# Shaping a nanobody against a HicB family protein

A phenylalanine juts from a strand of the target, offering its flat, oily ring amid a methionine, a tyrosine and several acidic side chains. That target is a predicted nuclease of the RNase H fold, HicB family, from Anaerovibrio lipolyticus, and the binder is a nanobody. Every structure and outcome here was computed, with no binding measurements involved.

Target sequence: MEKTLEYYMELDYPVELSKIKPEDGGGFFVYVPLLPGCMSDGDTLEEAYSNIEEAKKEWFSSMIERKMEIPEPTSMR

Starting nanobody: DVQLQASGGGSVQAGGSLRLSCVASQNISDFLAMGWYRQVPGSQRERVALIREEYARDAGSVEGRFTISRDNAKNSIYLQMNNLKPEDSAVYYCRAISSSSYWGQGTQVTVSS

Backbone model:
């Protein structure tokens, strides 16, 4: 409840990244297993990581606003 | 060898609604994700909505007006498009993602003021 968007953005959430075959245009699909519906894609690794960070911001902001529980990764330090 | 057939496009006046459908040639539960993308001539393809299992995410640019859904029994995903605007006019493509990416041929949506 007292935890902010900045608090959650600093936590180390595992990200799953799937590379798409180059013959199919390449790129990546990316999602955060602990955050249902937090997913994106990108043409490059850099884009995919940037896009999933934006998806995380949206996900956390929505949950904080609605006062919903946010799962946290098991390792803090 | 995965086939995706998109349909449901057409012409509507601003404020109208359309429902797009995409039927896959195999069980959609086998994909990591599916989604809808759109493209206007001369622009890059834009992600509109993604769905993975029962979890959906739509793009901020559609401002909550579009809802993606799936029906595993029909091997289909859908895009319900409400309060359509002229800037929504584009070819809409469905996509299925696994270790490969599969694209449908697209369906044209035209919104007139």
């Amino acid at each position: 409840m007292e935890k902010t968007l900045e608090y959650y953005m600093e936590l180390d959430y595992p990200v799953e990244l799937s590379k798409i075959k180059p013959e199919d245009g390449g790129g990546f699909f990316v999602y955060v297993p602990l955050l249902p519906g937090c997913m994106s894609d990108g043409d490059t690794l850099e884009e995919a990581y940037s896009n999933i960070e934006e998806a995380k911001k949206e996900w956390f902001s929505s949950m904080i606003e609605r006062k919903m529980e946010i799962p946290e990764p098991t390792s803090m330090r | 060898d995965v086939q995706l057939q998109a349909s449901g496009g057409g012409s509507v006046q601003a404020g109208g609604s359309l429902r797009l459908s995409c039927v896959a040639s195999q069980n959609i539960s086998d994909f990591l994700a599916m989604g809808w993308y759109r493209q206007v001539p001369g622009s890059q393809r834009e992600r509109v909505a993604l769905i993975r299992e029962e979890y959906a995410r739509d793009a901020g640019s559609v401002e909550g007006r579009f809802t993606i859904s799936r029906d595993n029994a029909k091997n289909s995903i859908y895009l319900q498009m409400n309060n359509l605007k002229p800037e929504d006019s584009a070819v809409y493509y469905c996509r299925a993602i696994s270790s490969s990416s599969y694209w449908g041929q697209g369906t044209q949506v035209t919104v007139s003021s």

Numbering runs sequentially along each chain, without an antibody scheme, and residues belong to the nanobody unless marked as the target's. Each mutant was built on the working design, the best up to that point, and compared with it. Only a mutant that ranked higher was carried forward.

## Lysine at 55, asparagine at 95

The first mutant put lysine in place of Tyr55, which lay against target Pro36, and asparagine in place of Arg95, which formed a salt bridge with target Asp41. Predicted affinity fell sharply. No reliable complex emerged, perhaps because a nonpolar contact and a charge pair were disturbed together.

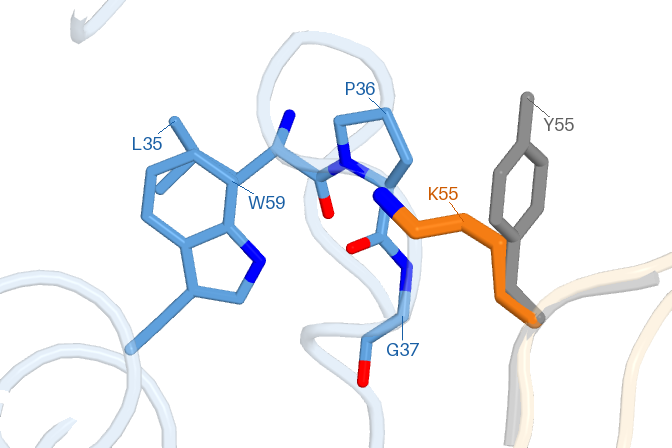
Lysine (orange) in place of Tyr55 (gray), overlaid on the earlier pose near target Pro36 and Trp59 (blue). Each close-up shows one of several predicted models, with close polar atoms joined by dashes; the discussion ignores those that don't recur across predictions.

## Serine at 52, asparagine at 99

Serine went in place of Arg52, a residue of the CDR2 loop touching target Tyr31 and Met39, and asparagine in place of Ser99, whose backbone hydrogen-bonded to target Lys21. This mutant ranked far lower. Its placement was uncertain, and serine was probably too short to cover arginine's patch.

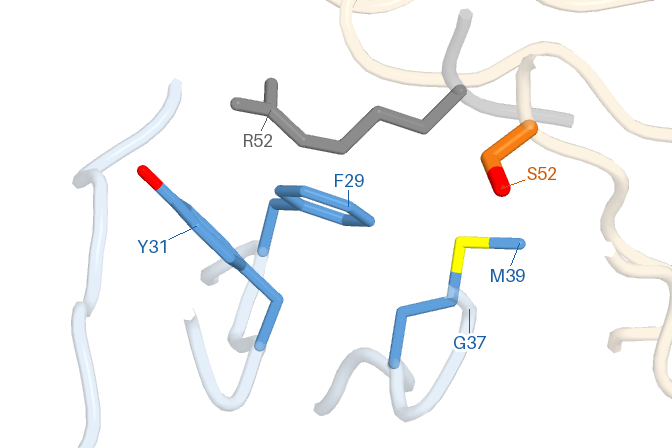
Serine in place of Arg52, with target Phe29, Tyr31 and Met39.

## Histidine at 52, glutamine at 57

Histidine in place of Arg52, beside target Tyr31 and Met39, came with glutamine in place of Arg57, which reached target Met39, Ala55 and Glu58. The predicted effect was negative. Both new residues still touched target Met39, but the hydrogen bond to target Tyr31 and the salt bridge to target Glu58 were gone, plausibly explaining the decline.

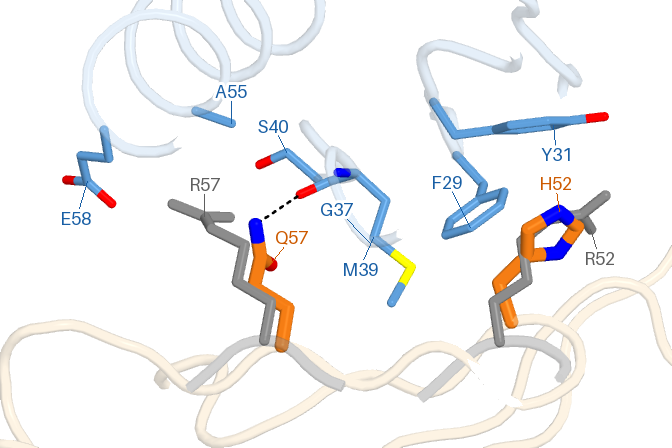
Glutamine in place of Arg57 and histidine in place of Arg52, with target Tyr31, Met39 and Glu58.

## Tyrosine at 57, tryptophan at 97

This mutant had tyrosine in place of Arg57, the charge partner of target Glu58, and tryptophan in place of Ile97, a CDR3 residue resting on target Phe29. Predicted affinity rose, and both swaps entered the working design.

Tyr57 lay against target Met39 and hydrogen-bonded to target Glu58, while Trp97 spread across the target's Ile20, Gly27, Phe28, Phe29 and Asp41. Arg47, Arg95 and Ser101 gained hydrogen bonds to the target's backbone, whereas Arg52, Ser99 and Ser100 lost hydrogen bonds. The broad indole ring may have filled space that isoleucine left open, though neither swap was tested alone.

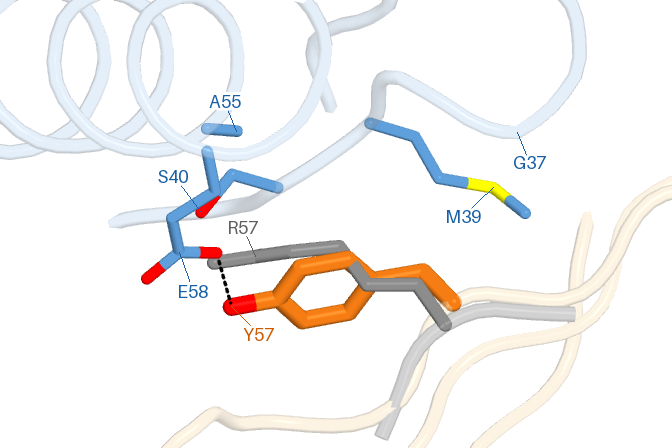
Tyrosine in place of Arg57, with target Met39, Ala55 and Glu58.

## Isoleucine at 32, valine at 51, tryptophan at 95

Isoleucine went in place of Leu32, on target Phe29; valine in place of Ile51, which grazed target Met39; and tryptophan in place of Arg95, now bonded to the backbone of target Gly26. The result was a much poorer predicted binder. It had no dependable pose, possibly because a rigid ring could not mimic arginine's flexible polar reach.

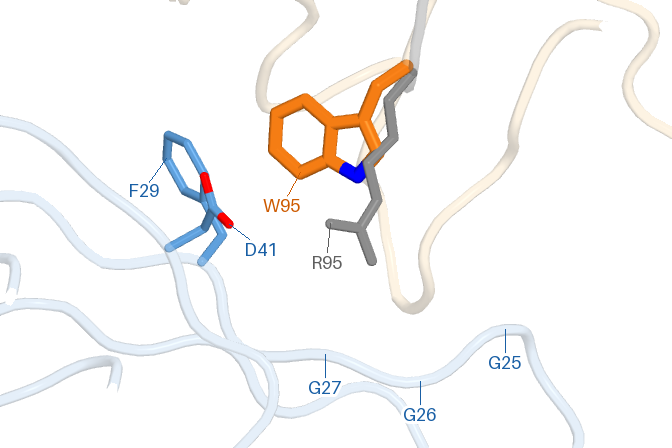
Tryptophan in place of Arg95, overlaid on the earlier pose near target Gly26 and Asp41.

## Valine at 100, methionine at 101

In CDR3, valine in place of Ser100, against target Asp24, accompanied methionine in place of Ser101, which met target Ile20, Asp24 and Gly25. The mutant ranked lower. Both positions kept their contacts, but Arg95 lost its hydrogen bond to target Gly26, suggesting that the added bulk nudged the loop.

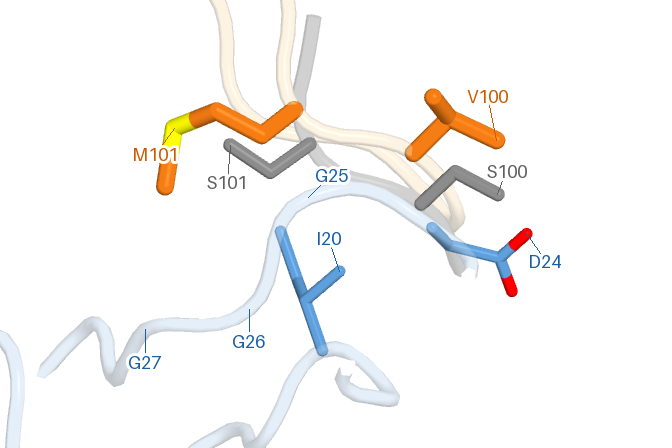
Methionine in place of Ser101 and valine in place of Ser100, with target Ile20, Asp24 and Gly25.

## Leucine at 52, tryptophan at 57

Leucine was put in place of Arg52, which lay along target Tyr31 and Met39, and tryptophan in place of Tyr57, which bonded to target Glu58. The predicted effect was strongly negative. The complex could not be modelled reliably, perhaps because both positions lost their polar tips.

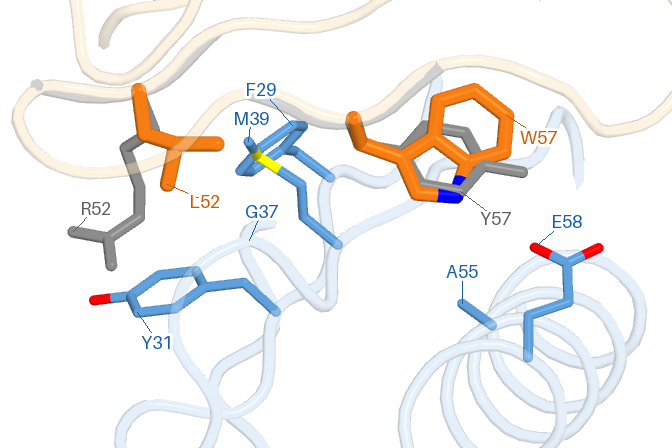
Tryptophan in place of Tyr57 and leucine in place of Arg52, overlaid on the earlier pose near target Tyr31, Met39 and Glu58.

## Threonine at 50, histidine at 98

Next came threonine in place of Leu50, nestled against target Phe29, Met39 and Ser40, and histidine in place of Ser98, which brushed target Ile20. Predicted affinity fell steeply. No clear binding mode remained; the smaller, more polar threonine may have left an oily patch poorly covered.

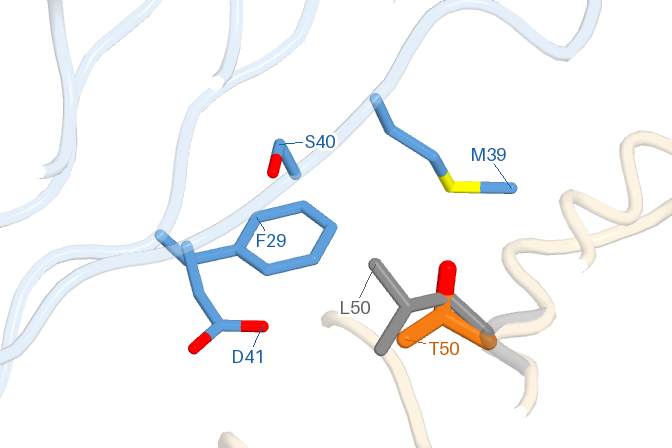
Threonine in place of Leu50, overlaid on the earlier pose near target Phe29, Met39 and Ser40.

## Serine at 57, lysine at 95, tyrosine at 101

Serine in place of Tyr57, lysine in place of Arg95 and tyrosine in place of Ser101 altered residues hydrogen-bonded to the target's Glu58, Gly26 and Asp24, respectively. The combination ranked far lower. Without a trustworthy structure, the cost of shortening two side chains could not be separated from that of enlarging the third.

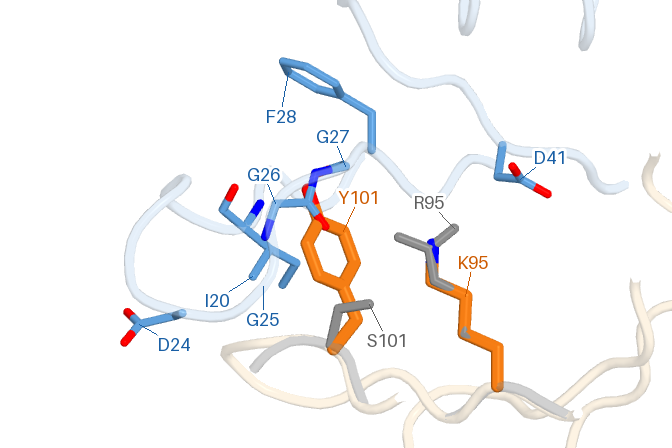
Tyrosine in place of Ser101 and lysine in place of Arg95, overlaid on the earlier pose near target Asp24, Gly26 and Asp41.

## Glycine at 50 and 100, lysine at 51

Glycine went in place of Leu50 and lysine in place of Ile51, both near target Met39, with glycine in place of Ser100, beside target Asp24. This was a far poorer predicted binder. Its position on the target was unresolved, and stripping away leucine's nonpolar side chain was a plausible cause.

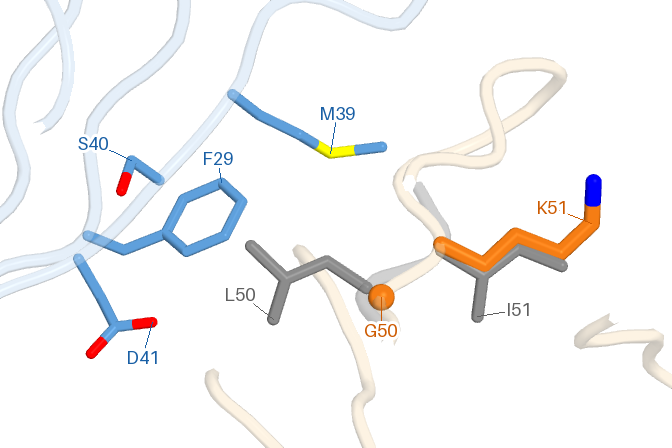
Glycine in place of Leu50 and lysine in place of Ile51, overlaid on the earlier pose near target Phe29 and Met39.

## Leucine at 55, glycine at 98

Leucine in place of Tyr55, on target Pro36, was paired with glycine in place of Ser98, at the edge of target Ile20. The mutant ranked higher and became the working design. Both new residues kept those neighbours, while Arg52 gained contact with target Phe29 and Arg95 lost its bond to target Gly26. Leucine probably suited the nonpolar proline ring better than the earlier lysine had, but the contacts did not clearly explain the gain.

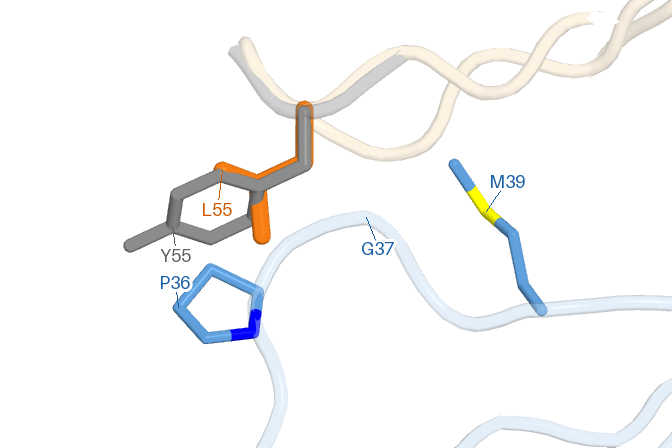
Leucine in place of Tyr55, with target Pro36, Gly37 and Met39.

## Threonine at 98, alanine at 99 and 100

This mutant carried threonine in place of Gly98 and alanine in place of both Ser99 and Ser100. The first two positions skimmed target Ile20, and the third leaned on target Asp24. The predicted effect was positive, so all three swaps joined the working design. Their contacts stayed the same, but Arg95 regained its bond to target Gly26, hinting at a better-seated loop.

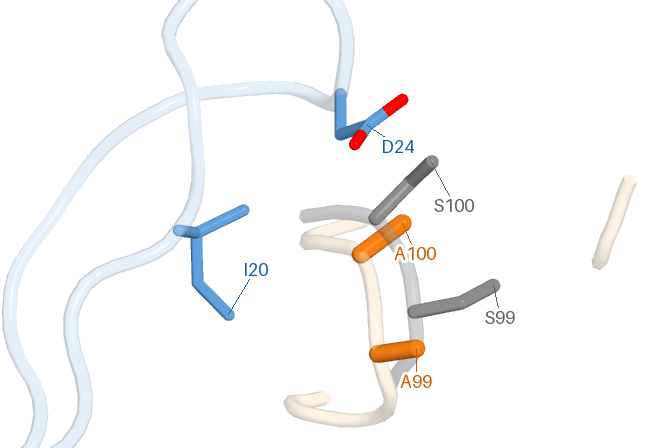
Alanine in place of Ser100 and Ser99, with target Ile20 and Asp24.

## Aspartate at 33, phenylalanine at 57

Aspartate went in place of Ala33, a CDR1 residue facing target Phe29, and phenylalanine in place of Tyr57, the partner of target Glu58. Predicted affinity fell a long way. No convincing complex formed, and either a charge against the target's ring or the loss of tyrosine's hydroxyl could have been responsible.

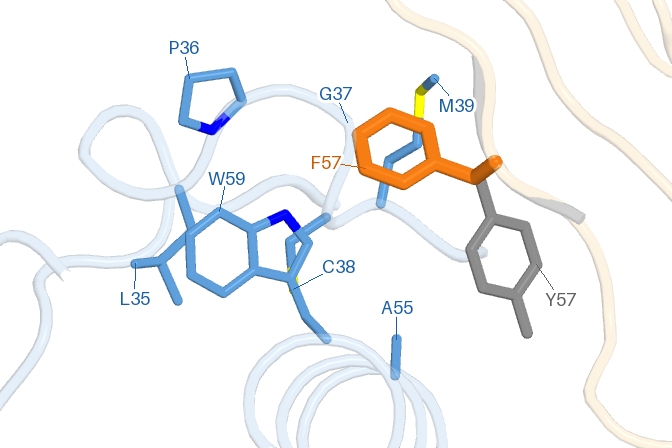
Phenylalanine in place of Tyr57, overlaid on the earlier pose near target Met39, Ala55 and Trp59.

## Tyrosine at 32, arginine at 101

Tyrosine in place of Leu32, on target Phe29, came with arginine in place of Ser101, beside target Asp24 and Gly25. The pair made a much poorer predicted binder. The pose was uncertain, but both side chains grew, so crowding was a reasonable suspect.

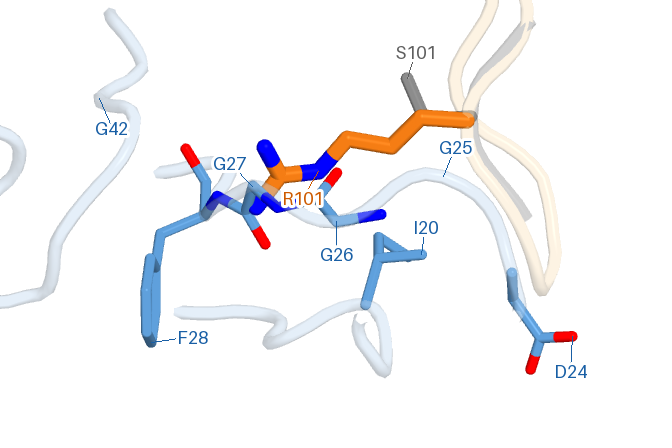
Arginine in place of Ser101, overlaid on the earlier pose near target Ile20, Asp24 and Gly25.

## Histidine at 57, isoleucine at 99

Here histidine stood in place of Tyr57, which engaged target Met39 and Glu58, and isoleucine in place of Ala99, which lightly met target Ile20 and Asp24. The mutant ranked far lower. His57 only grazed the target's Gly37, Glu58 and Arg66, and Ile99 found no consistent partner. Histidine was probably too short to span tyrosine's contacts.

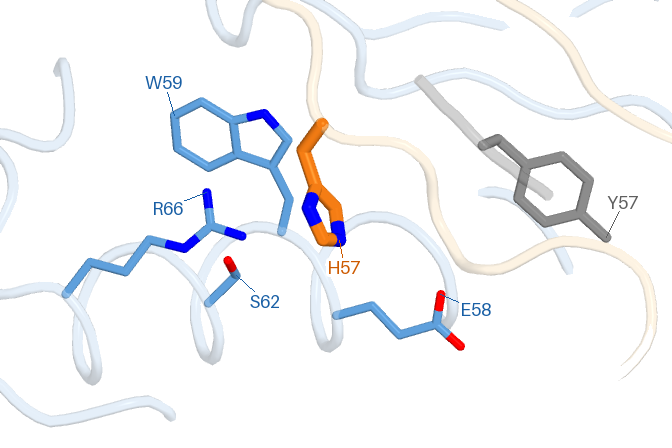
Histidine in place of Tyr57, with the old binder overlaid on the new pose near target Glu58 and Arg66.

## Glutamate at 56, valine at 97

Glutamate went in place of Ala56, on the fringe of target Gly37 and Met39, and valine in place of Trp97, which covered the patch around target Phe29. The predicted effect was large and negative. No dependable arrangement was found; valine likely covered too little of that surface.

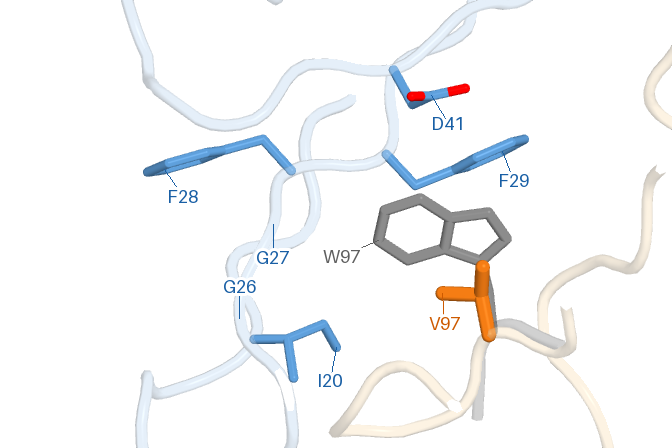
Valine in place of Trp97, overlaid on the earlier pose near target Ile20, Phe29 and Asp41.

## Leucine at 33, tyrosine at 56, methionine at 98

Leucine in place of Ala33, against target Phe29, joined tyrosine in place of Ala56 and methionine in place of Thr98, which brushed target Met39 and Ile20, respectively. Predicted affinity fell heavily. The nanobody could not be placed with confidence, perhaps because three enlarged side chains held the surfaces apart.

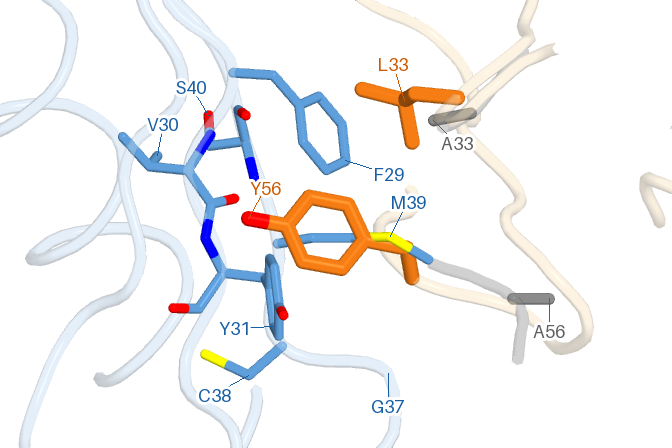
Tyrosine in place of Ala56 and leucine in place of Ala33, overlaid on the earlier pose near target Phe29 and Met39.

## Lysine at 52, arginine at 97

Lysine went in place of Arg52, by then hydrogen-bonded to target Tyr31 again, and arginine in place of Trp97, over target Ile20 and Phe29. This mutant ranked much lower. It gave no reliable pose, and a charged chain was presumably a poor substitute for indole on a largely nonpolar patch.

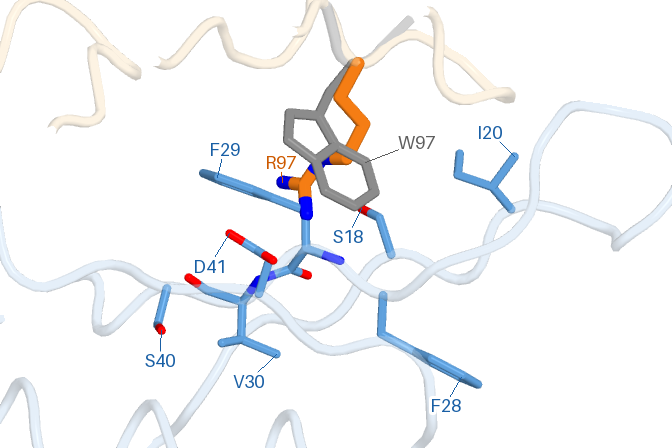
Arginine in place of Trp97, overlaid on the earlier pose near target Ile20, Phe29 and Asp41.

## What this target wants

The best design ranked far higher than the start. It had leucine in place of Tyr55, tyrosine in place of Arg57, tryptophan in place of Ile97, threonine in place of Ser98, and alanine in place of Ser99 and Ser100.

Final nanobody: DVQLQASGGGSVQAGGSLRLSCVASQNISDFLAMGWYRQVPGSQRERVALIREELAYDAGSVEGRFTISRDNAKNSIYLQMNNLKPEDSAVYYCRAWTAASYWGQGTQVTVSS

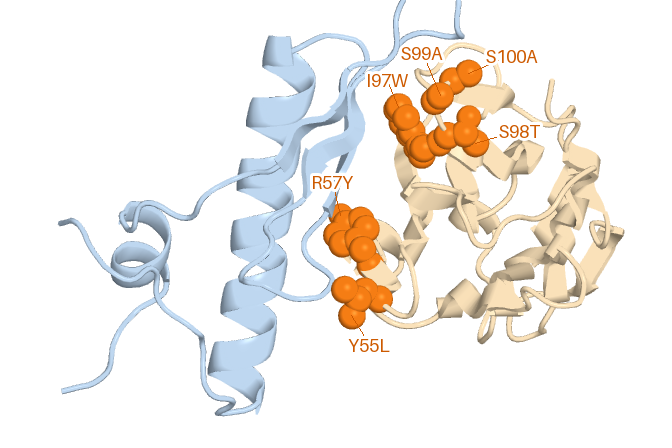
The final complex, with the target pale blue, the binder pale orange and side chains that differ from the start as orange spheres.

The predictions favored a close nonpolar fit around target Phe29 and Met39, built from a broad Trp97, a small Ala33, and leucines at 32 and 50, with Leu55 on target Pro36. Polar contacts ringed that centre. Tyr57 reached target Glu58, Arg52 reached target Tyr31, and Arg95 joined the framework's Tyr37 and Arg47 at target Asp41. Compact residues were favored from 98 to 101, where CDR3 ran alongside the target loop bearing Asp24.

Mutants ranked lower when they replaced Arg52 or Arg95, shrank Leu50, gave up Tyr57 or Trp97, or added bulk at 33, 56 or 101. Because swaps always came in groups, these remain inferences about individual positions. Overall, the predictions favored covering the oily centre, offering hydrogen-bond donors to the acidic residues around it, and keeping the end of CDR3 small.